Interviewer: The target is a bacterial polymerase beta nucleotidyltransferase domain-containing protein.

Target sequence: MKRNLSKINSQILKLNNYFKTNKNIVAVFLFGSFGTDYEQPNSDIDLAILYKNNPTLYNELEIECQLSRFFERDNIDVINLNTAPIDICHEVLYTGNLLYCSDEILLSDFKEKVFKIYGDYGITLKKFYEDLKEGLRIKYGGNR

Starting minibinder: PPPLTRRQARAIYLRAKDYVAQGRVDEAERLIRRYKADFKGLNVQEFLAHLIRFDEEEQRARQ

The predicted pose of the binder on its target:
């Protein structure tokens, strides 16, 4: 997805220096509506982080506090890619902008896992909803 | 009562951090206990120990 991030370039540079101090951060993405044609004046900044090892809650909250300081805003949301639902992981990888990466191999391995699972899950889920729709049509079909 | 939003959890975390940085550890503990249910499975003493460790590390980094 095409994004214009020019208004936060200085913050991104500062963030990259911050991210380098934490060896557990593998990759950071920006996703959602920020910088897109769909951005609203009060749009959140949506970030997603892939960790080498799943962080503690305290480590996540500390990182989020630092991000809020760097962006000078409270309206940020940070997703943990290690624990996020597969459809969210796929959205981040497919539509997001990579801001930082410390290990291209670990990121590549994560992408492969997500796209494999998402492909298998998406096919299964599509079949489930098709079966459910047909069952409802047979049971309640007609004027609806 | 509704659970804390993530932004509210950040505000509580930051406030507990400030108490520890001021040496007001009892105030930090009381705050954490008030919101214990909102920090799923959180052990109060582990949370407090974590905050104390980060404060000590930040002080050393300034030296």
């Amino acid at each position: 997805m095409k994004r214009n991030l020019s208004k936060i370039n200085s913050q991104i540079l500062k963030l990259n220096n911050y991210f380098k101090t934490n060896k557990n951060i593998v990759a950071v993405f920006l996703f959602g509506s920020f910088g897109t044609d769909y951005e609203q004046p009060n749009s959140d900044i949506d970030l997603a982080i892939l960790y080498k090892n799943n962080p503690t809650l305290y480590n996540e909250l500390e990182i989020e506090c630092q991000l809020s300081r760097f962006f000078e805003r409270d309206n940020i949301d940070v997703i943990n890619l290690n624990t996020a639902p597969i459809d969210i992981c796929h959205e981040v990888l497919y539509t997001g902008n990579l801001l930082y990466c410390s290990d291209e191999i670990l990121l590549s391995d994560f992408k492969e896992k997500v796209f494999k699972i998402y492909g298998d899950y998406g096919i299964t889920l599509k079949k489930f909803y098709e079966d459910l729709k047909e069952g409802l049509r047979i049971k309640y079909g007609g004027n609806r | 009562p509704p659970p804390l939003t993530r932004r509210q959890a950040r505000a509580i975390y930051l406030r507990a951090k400030d108490y520890v940085a001021q040496g007001r550890v009892d105030e930090a503990e009381r705050l954490i206990r008030r919101y214990k249910a909102d920090f799923k499975g959180l052990n109060v003493q582990e949370f407090l120990a974590h905050l104390i460790r980060f404060d000590e590390e930040e002080q050393r980094a300034r030296q």

All structures and binding outcomes here are computed predictions, not laboratory measurements.

What happens with the binder edits A9L and L42V?

Designer: A9, in helix 1, grazes target L61, and loop residue L42 rests against target Y58. The modelled interface improves, and both edits carry forward. V42 keeps the Y58 contact while L9 now packs against L61, plausibly burying more hydrophobic surface, though neither edit is tested alone.

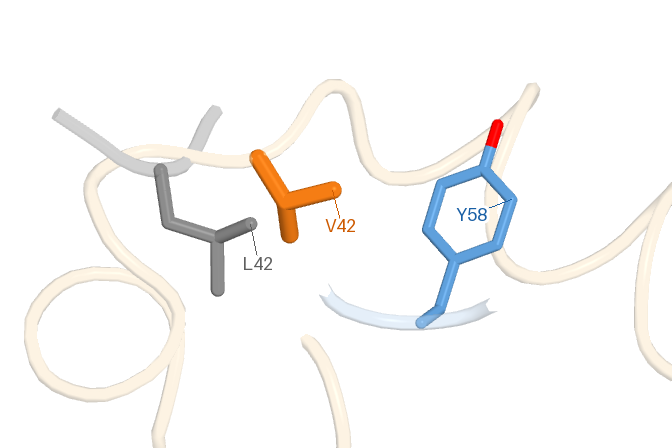
L42V beside target Y58, with the old side chain gray, the new one orange and target residues blue. Only one of the repeated predictions is pictured each time, with dashes for its possible hydrogen bonds; the text goes by what most predictions agree on, which may be fewer bonds.

Interviewer: What about R10W with F39W?

Designer: R10, in helix 1, forms a salt bridge with target E64, touches C65 and hydrogen-bonds to the D74 backbone. Loop residue F39 covers target L57 and L61. This variant is far less likely to bind, by the model. No reliable pose emerges; lost charge or added bulk could be responsible.

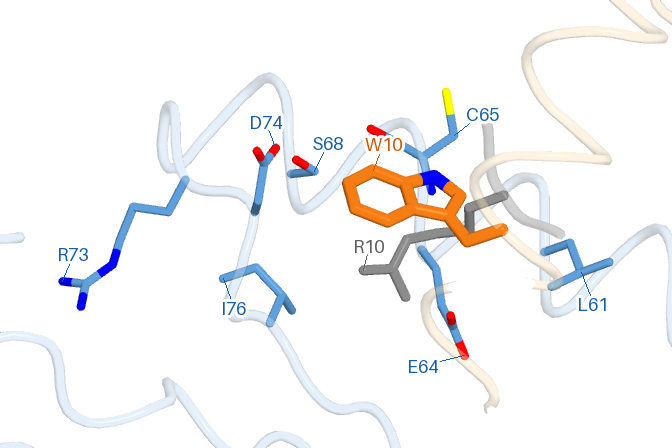
R10W among target residues including E64, C65 and D74.

Interviewer: And R6G with R10P?

Designer: Both helix 1 arginines pair with target E64, and R6 also reaches target E60 and L61. The predicted effect is strongly negative. The binder's placement is uncertain, perhaps because the edits both remove salt bridges and destabilize the helix.

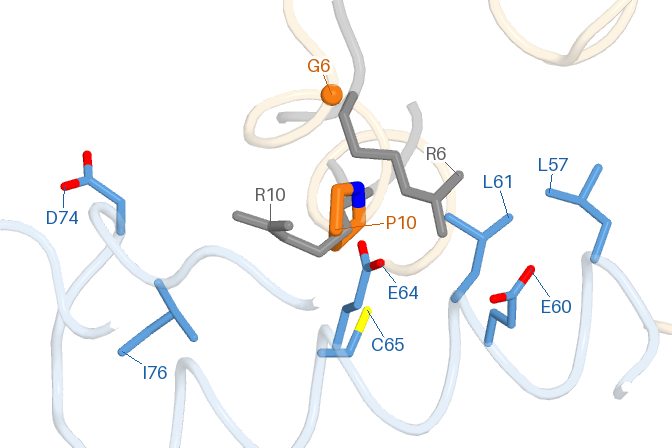
R6G and R10P near target E60, L61, E64 and D74.

Interviewer: How do Y13S and E46D fare?

Designer: Y13, in helix 1, lies against target Y58, L61, E62 and C65, hydrogen-bonding to E62. E46, in helix 3, skims target Y58. The variant greatly underperforms in silico, with no dependable pose. Serine is probably too small to replace the ring.

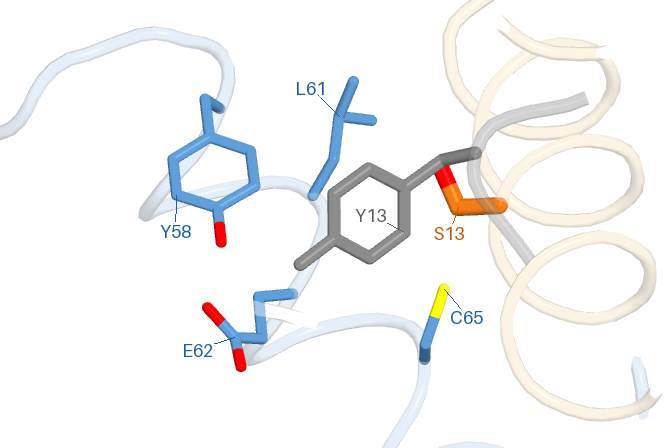
Y13S with target Y58, L61, E62 and C65.

Interviewer: What do R10H and H50V do?

Designer: R10 links target E64 and D74, while H50, in helix 3, leans on target Y58. The modelled interface deteriorates sharply. V50 still meets Y58, and H10 touches target L61, E64 and the C65 backbone. However, the shorter, mostly neutral histidine loses the salt bridge and D74 bond, a likely cost.

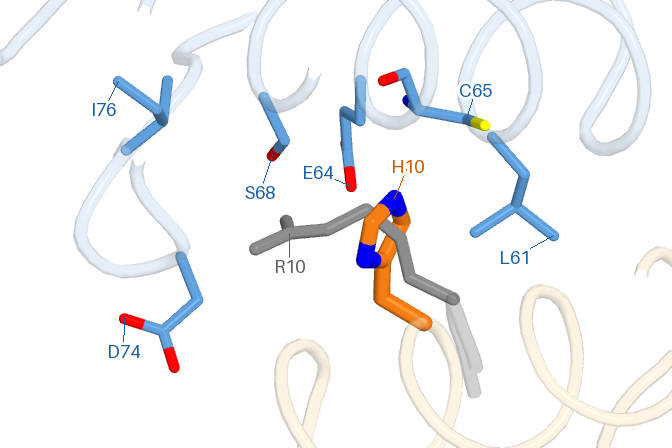
R10H near target L61, E64, C65 and D74.

Interviewer: And R10N with E46V?

Designer: R10 has that same network, and E46 is marginal to target Y58. This is expected to be a weaker binder. V46 makes no lasting contact, and N10 only hydrogen-bonds to target E64, apparently a poor substitute for arginine's charge and reach.

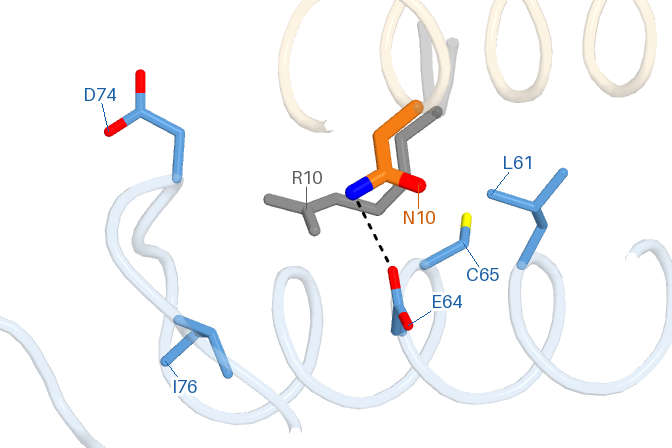
R10N near target E64, C65 and D74.

Interviewer: What follows from K40G and F47M?

Designer: Loop residue K40 brushes target L57, and F47, in helix 3, sits against target Y58. The variant outperforms in silico and becomes the best design so far. G40 and M47 make much the same contacts, which leaves the gain unexplained.

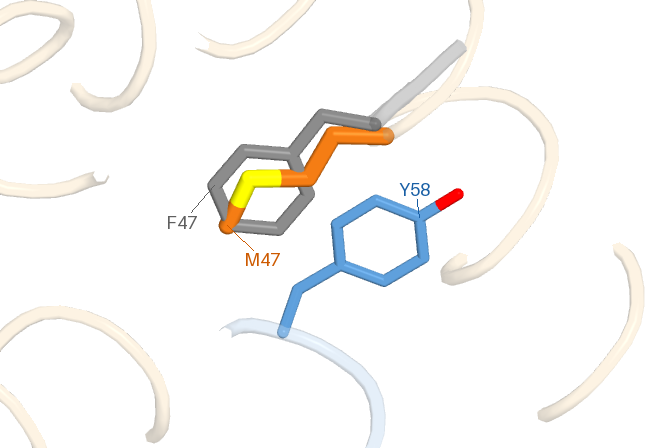
F47M beside target Y58.

Interviewer: How about R6Y with E46G?

Designer: R6 pairs with target E60 and E64, and E46 now hydrogen-bonds to target Y58. A much weaker binder is expected. There is no trustworthy pose, but tyrosine cannot replace the salt bridges, and glycine may loosen helix 3.

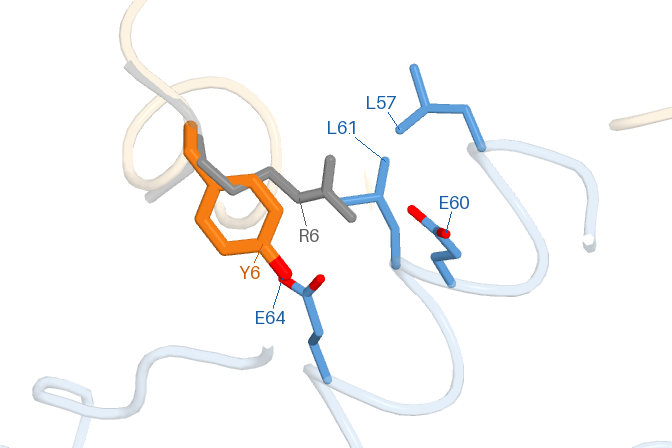
R6Y laid onto the earlier design's pose, near target E60, L61 and E64.

Interviewer: And R6I with Y13V?

Designer: R6 holds those two glutamates, while Y13 spans the target patch from Y58 to C65. By the model, binding is far less likely. No clear pose results. Both replacements are shorter, nonpolar and beta-branched, which could cost polar contacts and helix stability.

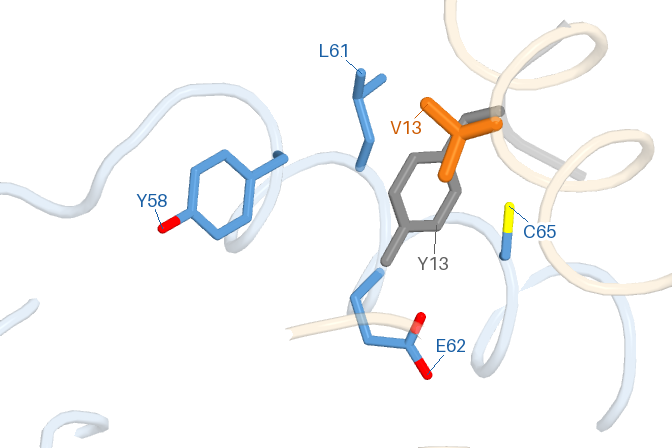
Y13V laid onto the earlier design's pose, with target Y58, L61, E62 and C65.

Interviewer: What comes of L9Q and R10M?

Designer: L9 touches target L61, while R10 engages target E64, C65 and the backbones of D74 and I76. The predicted effect is strongly negative. Q9 moves to target L57. M10 lies against target L61, E64 and C65 without polar bonds, and binder R7 loses its salt bridges to target D44 and D77. Packing alone seems insufficient here.

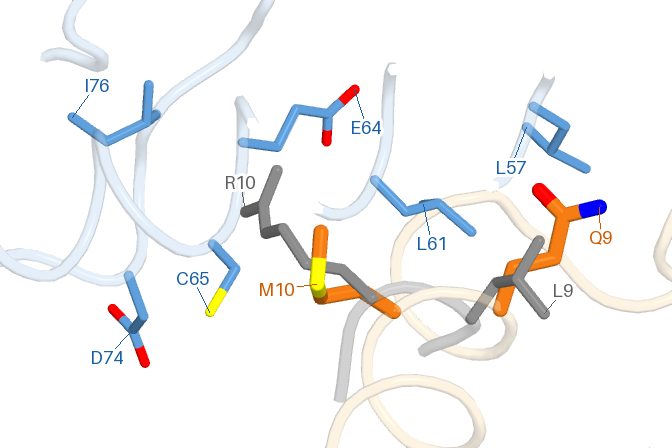
L9Q and R10M with target L57, L61, E64 and C65.

Interviewer: What about G40I and H50F?

Designer: G40 hardly reaches target L57, and H50 rests on target Y58. The modelled interface improves greatly, and both edits are kept. I40 remains peripheral, while F50 contacts target Y58 and N59. Binder V42 gains target L57, and binder R7 trades target D77 for D74. A more hydrophobic ring may suit Y58, though the credit cannot be divided between the edits.

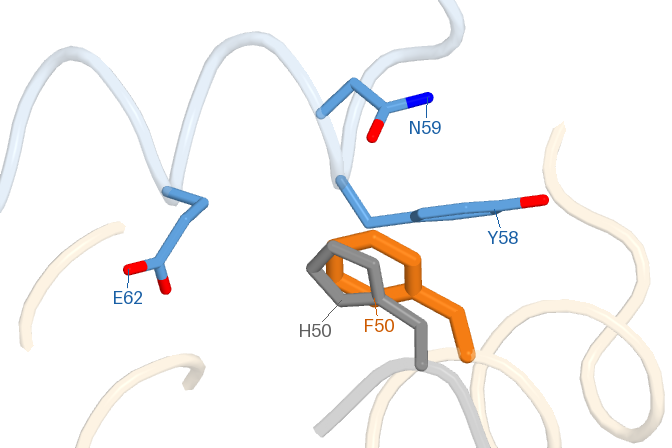
H50F with target Y58, N59 and E62.

Interviewer: How do Y13F and E46R compare with that?

Designer: Y13 donates its hydrogen bond to target E62, and E46 only grazes target Y58. The variant underperforms by a wide margin in silico. F13 keeps target Y58, L61 and C65 but loses E62, and the pose shifts. R46 stays marginal, so the missing hydroxyl is the likelier cause, although the charge reversal may contribute.

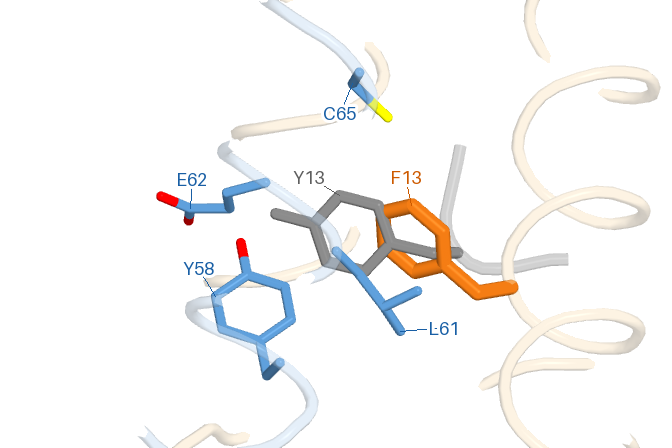
Y13F with target Y58, L61, E62 and C65.

Interviewer: And M47F with F54V?

Designer: In helix 3, M47 meets target Y58 and F54 meets target E62. The predicted effect is about neutral, and neither edit is kept. F47 retains Y58, while V54 scarcely reaches E62. Binder F50 now touches that glutamate, possibly compensating.

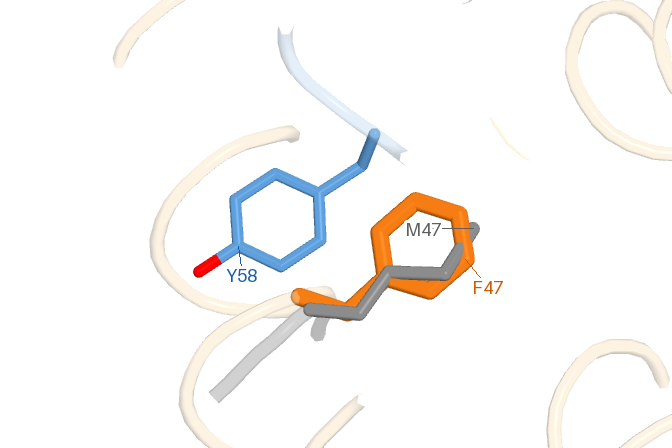
M47F beside target Y58.

Interviewer: What if F54V comes with D38T?

Designer: F54 lies against target E62, and D38, in helix 2, skims target L57. The modelled interface deteriorates. T38 remains peripheral and V54 again nearly loses E62, this time without F50 stepping in, which may explain the difference.

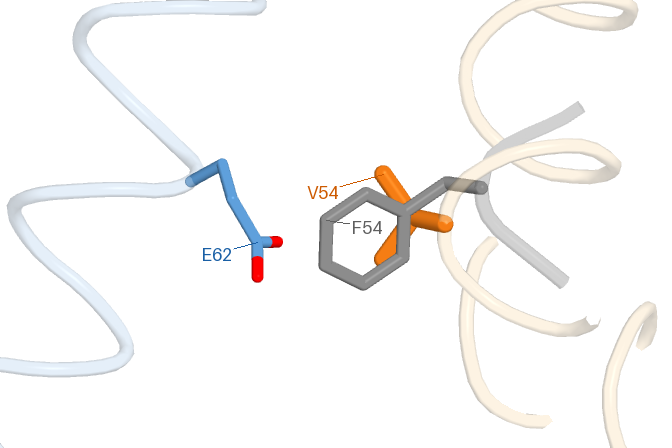
F54V beside target E62.

Interviewer: What happens with Y13H and K17N?

Designer: Both old residues grip target E62 from helix 1, Y13 by a hydrogen bond and K17 by a salt bridge. This is expected to be a far weaker binder. Its placement is unreliable; the shorter side chains may leave that glutamate without polar partners.

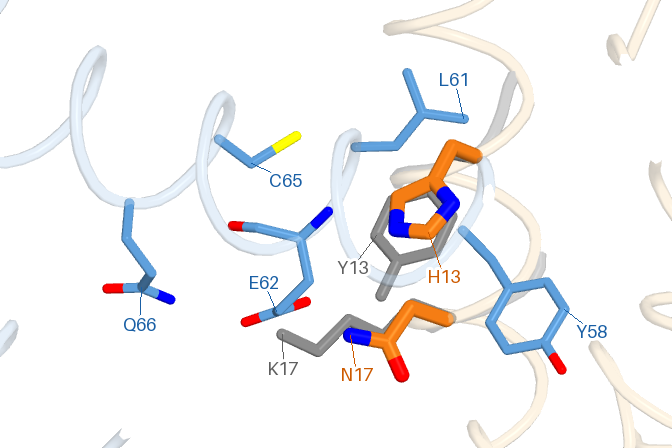
Y13H and K17N laid onto the earlier design's pose, near target Y58, E62, C65 and Q66.

Interviewer: And F50S with F54Q?

Designer: F50 covers target Y58 and N59, and F54 covers target E62. The model makes binding much less likely. S50 still touches Y58 and Q54 touches E62, but the N59 contact disappears, and binder R7 loses target D74. These polar replacements probably bury less surface than the rings.

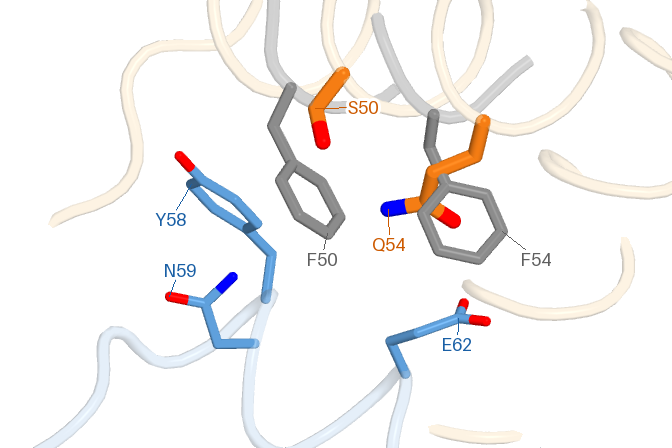
F50S and F54Q with target Y58, N59 and E62.

Interviewer: Which design is best overall?

Designer: The one carrying A9L, K40I, L42V, F47M and H50F, which is expected to be a much stronger binder than the start.

Its sequence: PPPLTRRQLRAIYLRAKDYVAQGRVDEAERLIRRYKADFIGVNVQEMLAFLIRFDEEEQRARQ

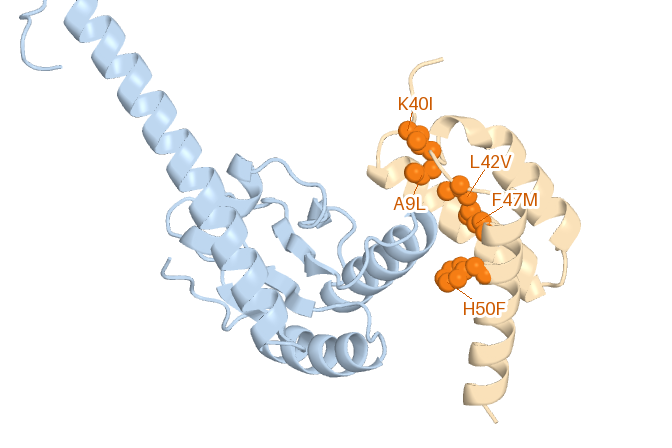
The final complex, with the target pale blue, the binder pale orange and side chains that differ from the start as orange spheres.

Interviewer: What does this target want from a binder?

Designer: The predictions favor long, positive side chains on helix 1 facing the target's acidic residues: R6 for E60 and E64, R7 for D44, R10 for E64 and the D74 backbone, and K17 for E62. At binder position 13 they favor tyrosine, whose ring covers target Y58, L61 and C65 while its hydroxyl reaches E62.

Around that core, they favor hydrophobic packing: binder L9 and F39 on target L61, binder V42, M47 and F50 around target Y58, and binder F54 on target E62. Position 47 appears to accept phenylalanine too.

They argue against replacing binder R6, R10 or Y13, since every variant that does so underperforms, and against making positions 50 and 54 both polar. Because the edits come in pairs, each single-position preference remains an inference.